Q: The target is the molybdopterin synthase sulfur carrier subunit from Betaproteobacteria.

Target sequence: MKIQLRFFAALREKLGVSQESIDIPDDIKTIDDLKNYLCKRNALWSEVLAGNQVIRCALNQVMVDSSTPLSDDAEVAFFPPVTGG

Starting binder sequence: GPPLLDFLVARTPGLLAYVEVQGDEASVNVFYADESPRMLRRIRRAVRRGRRLIRRIDPDADIEVNFFYNPQ

Co-folded model of the target and the binder:
């Protein structure tokens, strides 16, 4: 299953990645599963995406709950909580 | 790497917009609740203001505009 990742704001800055195309195992079903999968990359990814942090997400440019199922070629975007300027 | 700067452009019922600037890359990120004609006008104004702010910071920035639908 192919997924297009997008990262914004503090997540983009901390990870050093704004976008990435990945192939994931088909047993990764939801955005929550995807976050857990990405956390396994290394300690930085785990720290930034840790499940205790409130991270907002979008599927194909629609804001959704992280329990939302993935689809092949979907775009998944991650945002930290909104910070004012 | 270059620092990321972010600035709020709009926060009204049903509309949130901010800019991000990092190095030569910039974006206007818009979160909107509906596509009514009134909302589309507000989105258009927010994007224009966001692009104007980016151009003042970096006249040569590559500007991306991102829209995220966020129903209430």

A: All structures and outcomes here are computed predictions, not measurements.

Q: Would L4A leave the binder holding the target any differently from the starting design?

A: Yes, far more weakly, by prediction. Binder Leu4 sits in a loop and rests against target Ala9, Arg12 and Glu13. Alanine is probably too short to cover that patch, and the variant has no reliable bound position. The starting design remains the parent, the best so far, on which each mutation is made.

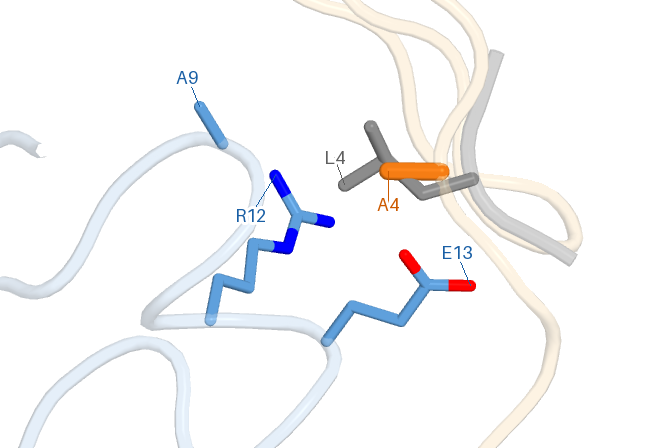
L4A overlaid on the parent's pose, with the old side chain gray, the new one orange, and target Ala9, Arg12 and Glu13 blue. In every panel, a dashed line is a polar contact in that particular model; the discussion ignores those that don't recur across predictions.

Q: Does N29D+N70D compromise binding relative to the parent?

A: Yes, predicted binding suffers badly. In the parent, Asn29 on the third strand touches target Phe8, and loop residue Asn70 touches target Met63. The variant adds a negative charge at each site and cannot be placed confidently. This pair alone cannot show which mutation is responsible.

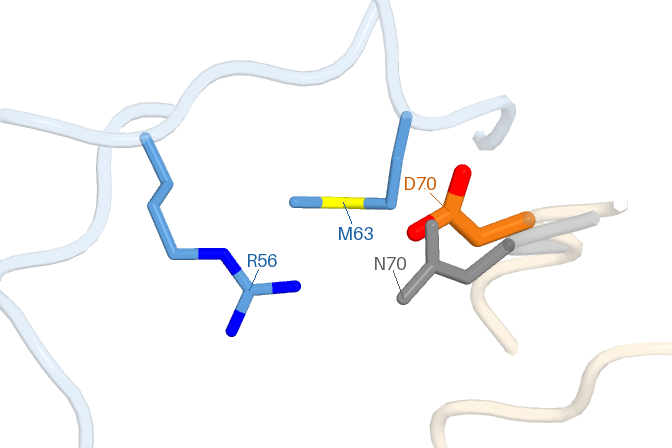
N70D overlaid on the parent's pose, beside target Arg56 and Met63.

Q: What happens to affinity when N29S+E64D is introduced?

A: Computed affinity falls sharply, and no dependable complex emerges. Both side chains get shorter, so binder residue 29 may no longer reach target Phe8, and the salt bridge from the binder's fourth-strand Glu64 to target Arg6 may be strained.

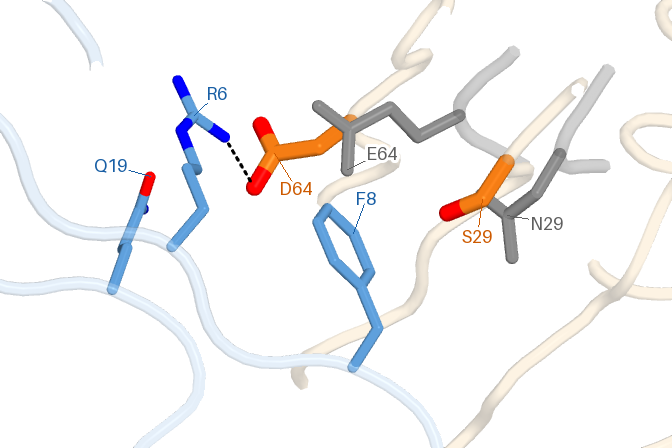
E64D and N29S, with target Arg6, Phe8 and Gln19.

Q: Assume L4R is introduced. Is binding predicted to drop?

A: Yes, it is predicted to drop steeply, leaving the binder's placement uncertain. Arginine would bring a positive charge to where binder Leu4 lies against target Arg12, which plausibly outweighs any attraction to target Glu13.

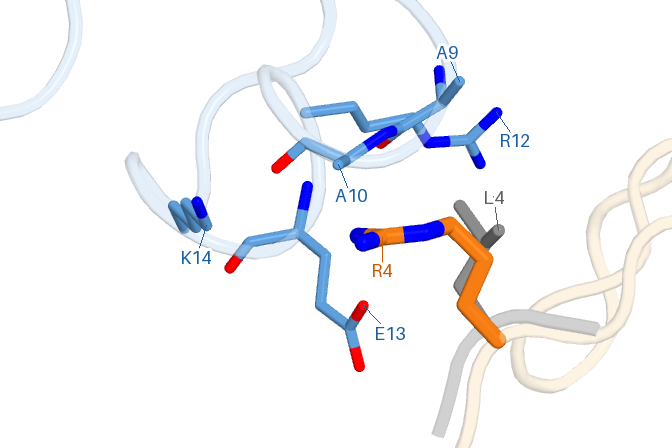
L4R overlaid on the parent's pose, near target Ala9, Arg12 and Glu13.

Q: Should I expect L8D+F68N to boost binding?

A: No, expect a large decline. Binder Leu8, on the first strand, only grazes target Gly85, but binder Phe68, on the fourth, nestles among target Phe8, Ala58, Gln61, Met63 and Phe79. Removing the ring from that largely hydrophobic pocket is the likelier cause, though the mutations are not separated and the variant finds no convincing fit.

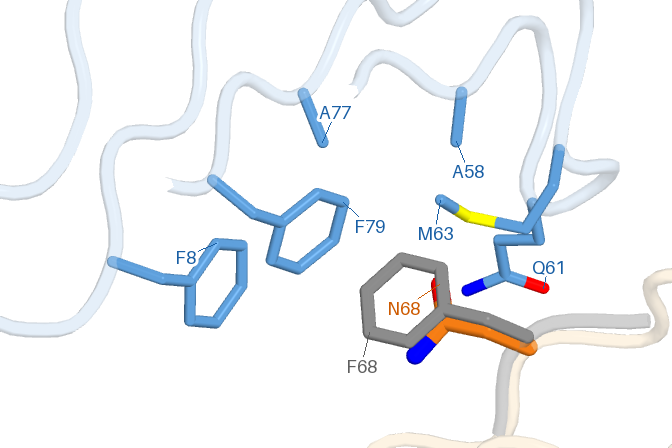
F68N overlaid on the parent's pose, among target Phe8, Ala58, Gln61, Met63, Ala77 and Phe79.

Q: Would D6Q make the binder bind any differently?

A: Yes, it is modelled as binding much more weakly. Binder Asp6, on the first strand, hydrogen-bonds to target Thr83. Without a trustworthy structure for the variant, the contacts don't explain why the longer, neutral amide fares so poorly.

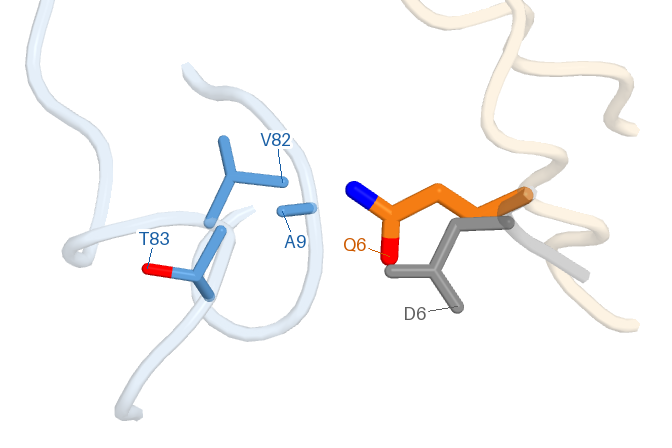
D6Q, with target Ala9, Val82 and Thr83.

Q: Does F7L+E64W compromise binding?

A: Yes, severely in the prediction, which settles on no clear binding mode. Binder Phe7, on the first strand, only brushes target Gly85, whereas binder Glu64 pairs with target Arg6. Tryptophan cannot form that salt bridge, which may explain the loss, although F7L could contribute.

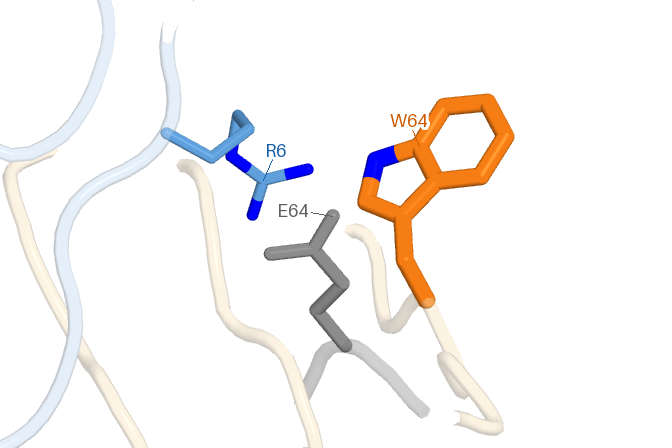
E64W, with target Arg6.

Q: What happens to affinity with D6A+Y69V?

A: Predicted affinity falls a long way, and the bound arrangement is unresolved. Alanine cannot keep binder Asp6's hydrogen bond to target Thr83. Binder Tyr69, on the fourth strand, makes backbone hydrogen bonds with target Gln61 and Met63 and leans on target Val62. Valine could in principle keep the backbone pairing, but either mutation might be at fault.

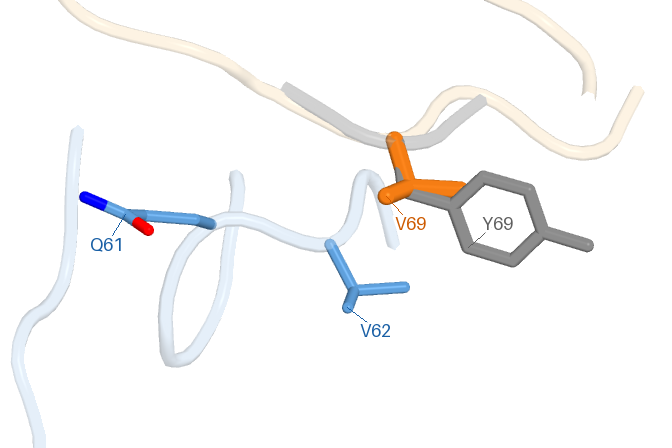
Y69V, with target Gln61 and Val62.

Q: Assume L4I is introduced. Is binding predicted to drop?

A: Yes, it is predicted to drop, though less than with alanine or arginine. Binder Ile4 still touches target Ala9 and Glu13 but loses Arg12. Elsewhere, binder Tyr18 picks up target Val82, while binder Asn29 loses target Phe8. Since isoleucine is similarly hydrophobic, leucine's shape seems to matter.

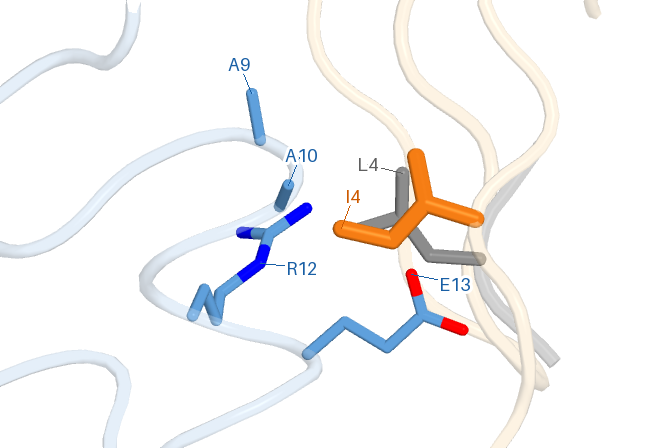
L4I, with target Ala9, Ala10, Arg12 and Glu13.

Q: Should I expect Y69R+N70D to boost binding?

A: Yes, a large boost is predicted, and this variant becomes the parent. Binder Arg69 keeps tyrosine's backbone bonds to target Gln61 and Met63 and its contact with Val62. Binder Asp70 stays against target Met63 and adds a salt bridge to target Arg56, while binder Phe68 now also reaches target Ala77.

The new charge pair is an appealing explanation, but neither mutation is tested alone. The result also suggests that N29D was the liability in N29D+N70D.

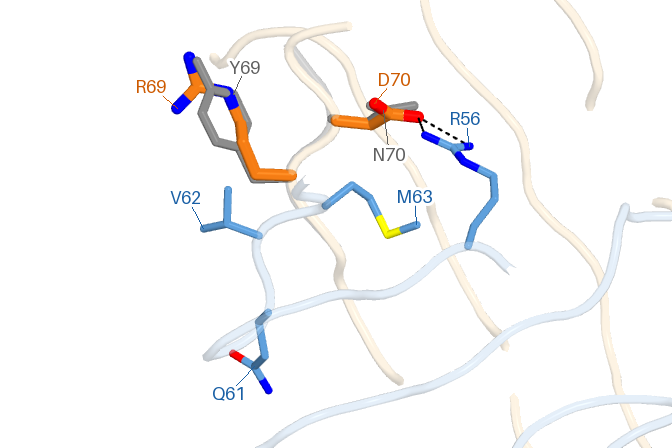
Y69R and N70D, with target Arg56, Gln61, Val62 and Met63.

Q: Would E25R+N66Y bind any differently from this new parent?

A: Yes, far more weakly, according to the prediction. Binder Glu25, on the third strand, forms a salt bridge with target Arg12, and arginine puts a like charge there instead. On the binder's fourth strand, Tyr66 touches target Phe8 as Asn66 does. Binder Leu4 also loses target Arg12, and binder Glu64 loses its bridge to target Arg6. Repulsion probably contributes, and tyrosine's bulk may too.

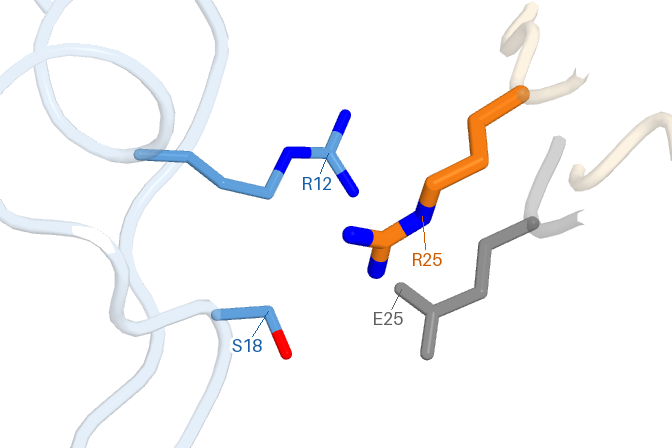
E25R, with target Arg12 and Ser18.

Q: Does F68Y compromise binding?

A: Yes, modelled binding weakens. Binder Tyr68 keeps phenylalanine's pocket contacts and even adds a hydrogen bond to target Glu75, so the contacts alone don't account for it. Stripping water from the hydroxyl may cost more than the new bond repays.

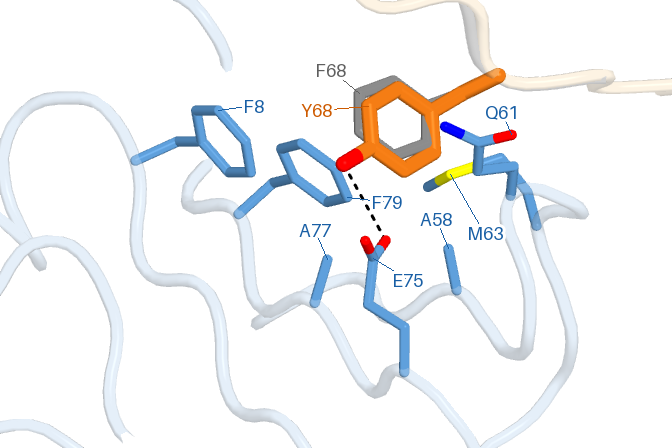
F68Y, among target Phe8, Ala58, Gln61, Met63, Glu75, Ala77 and Phe79.

Q: What happens to affinity when F7L+L8F is introduced?

A: Computed affinity falls. Both parent residues only skim target Gly85. In the variant, Leu7 has no lasting target contact and the binder's new Phe8 meets target Val82, but binder Leu4 loses target Arg12. The added contact may come at the price of unsettling the nearby loop.

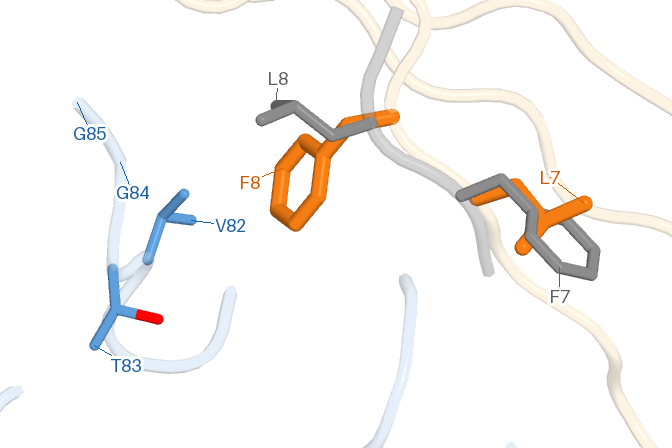
L8F and F7L, with target Val82, Thr83, Gly84 and Gly85.

Q: Assume F68W+R69L is introduced. Is binding predicted to drop?

A: Yes, it is predicted to drop heavily, with no credible docked structure. Tryptophan may be too large for the pocket that holds binder Phe68. Leucine could retain binder Arg69's backbone bonds but removes its charge, and the two effects cannot be told apart.

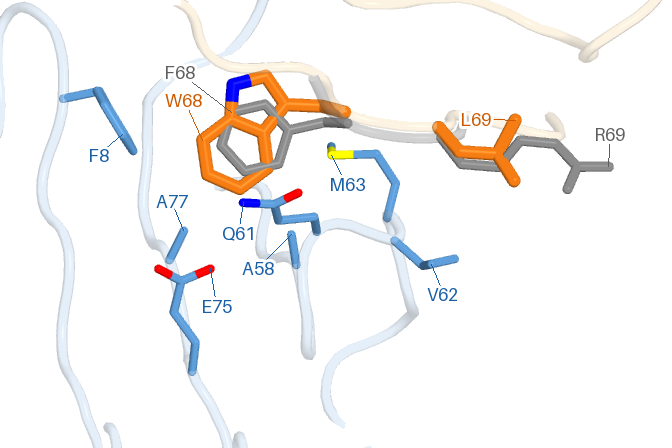
F68W and R69L, with target Phe8, Ala58, Gln61, Val62 and Met63.

Q: Should I expect L8I+R69P to boost binding?

A: No, expect a steep decline. Binder Arg69 pairs its backbone with target Gln61 and Met63, whereas proline lacks an amide hydrogen and fits strands poorly. That probably matters more than altering binder Leu8, which scarcely reaches the target, but the variant's geometry is too uncertain to confirm it.

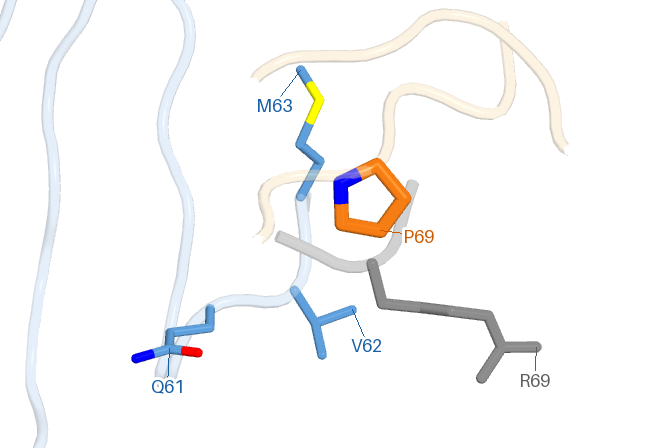
R69P, with target Gln61, Val62 and Met63.

Q: Would Y18W leave the binder binding any differently?

A: Yes, it is predicted to bind more strongly, and it becomes the parent. Binder Tyr18, on the second strand, touches target Val82. Tryptophan instead spreads across target Phe8, Phe79, Thr83 and Gly84. Its larger ring system probably covers the target's aromatic patch more fully.

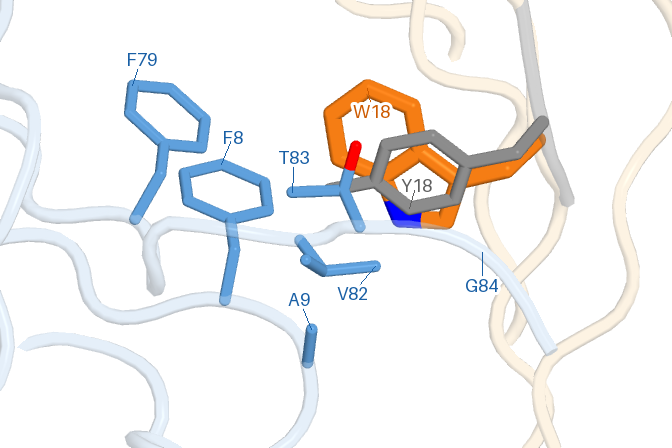
Y18W, with target Phe8, Phe79, Val82, Thr83 and Gly84.

Q: Does D6L+E20D compromise binding relative to that parent?

A: Yes, the computed loss is large. Binder Glu20, on the second strand, touches target Phe8, hydrogen-bonds to the backbone of target Ala9 and forms a salt bridge with target Arg12. Aspartate, one carbon shorter, hardly reaches them. Binder residue 6 moves from target Gly85, its contact in this parent, to target Ala9. Binder Leu16 gains target Val82, while binder Trp18 loses target Thr83 and Gly84. The lost reach at position 20 is the likeliest cause, though it is not isolated.

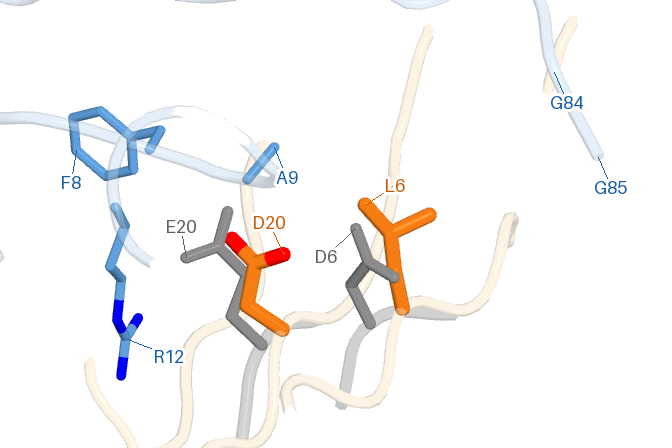
E20D and D6L, with target Phe8, Ala9, Arg12, Gly84 and Gly85.

Q: What happens to affinity with D6V+F31I?

A: Predicted affinity rises, and both mutations are kept. Binder Val6 touches target Ala9 rather than Gly85, and binder Ile31, on the third strand, keeps phenylalanine's contacts with target Met63 and Phe79. Binder Pro71 gains target Val62, while binder Trp18 loses target Gly84. Both new residues are hydrophobic and beta-branched, which suits strands, so either could be responsible. Leucine at position 6 also reaches target Ala9, adding to the suspicion that E20D hurt D6L+E20D.

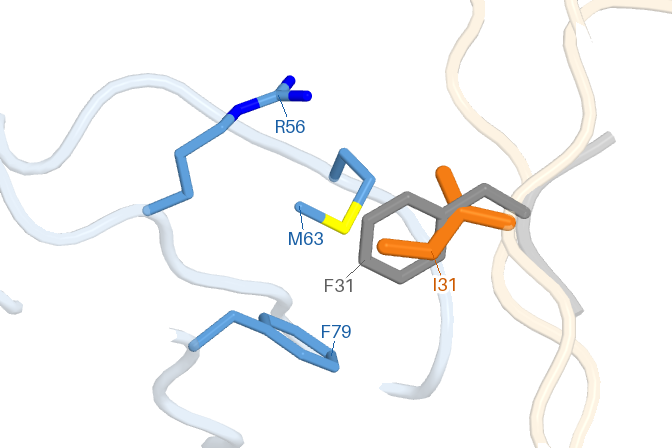
F31I, with target Arg56, Met63 and Phe79.

Q: Which design ranks best overall?

A: The one carrying D6V+Y18W+F31I+Y69R+N70D. It is predicted to bind far better than the starting design, and its interface is modelled with confidence.

Final sequence: GPPLLVFLVARTPGLLAWVEVQGDEASVNVIYADESPRMLRRIRRAVRRGRRLIRRIDPDADIEVNFFRDPQ

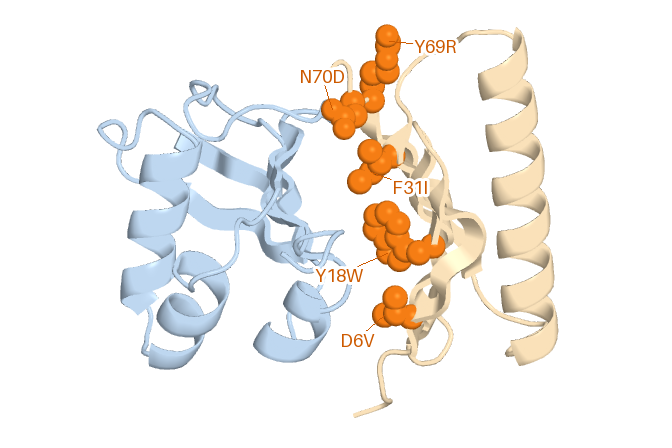
The whole final complex, with the target pale blue, the binder pale orange and the side chains that differ from the start as orange spheres.

Q: What does this target want from a binder?

A: The predictions favor hydrophobic cover for target Phe8, Met63 and Phe79, supplied by binder Phe68, Trp18 and Ile31. They also favor leucine at binder position 4, against target Arg12 and Glu13. Binder Val6, against target Ala9, does well in combination with Ile31.

Around that core, they favor acidic side chains that reach the target's arginines: binder Glu20 to Arg12, Glu64 to Arg6 and Asp70 to Arg56, although each is inferred from paired mutations. Binder position 69 appears to need a backbone free to pair with target Gln61 and Met63, which arginine allows.

They disfavor alanine, arginine or isoleucine at binder position 4, glutamine at 6 and tyrosine at 68. Less directly, they argue against asparagine or tryptophan at 68, shortening Glu20 or Glu64, aspartate or serine at 29, proline at 69, and positive charge beside target Arg12.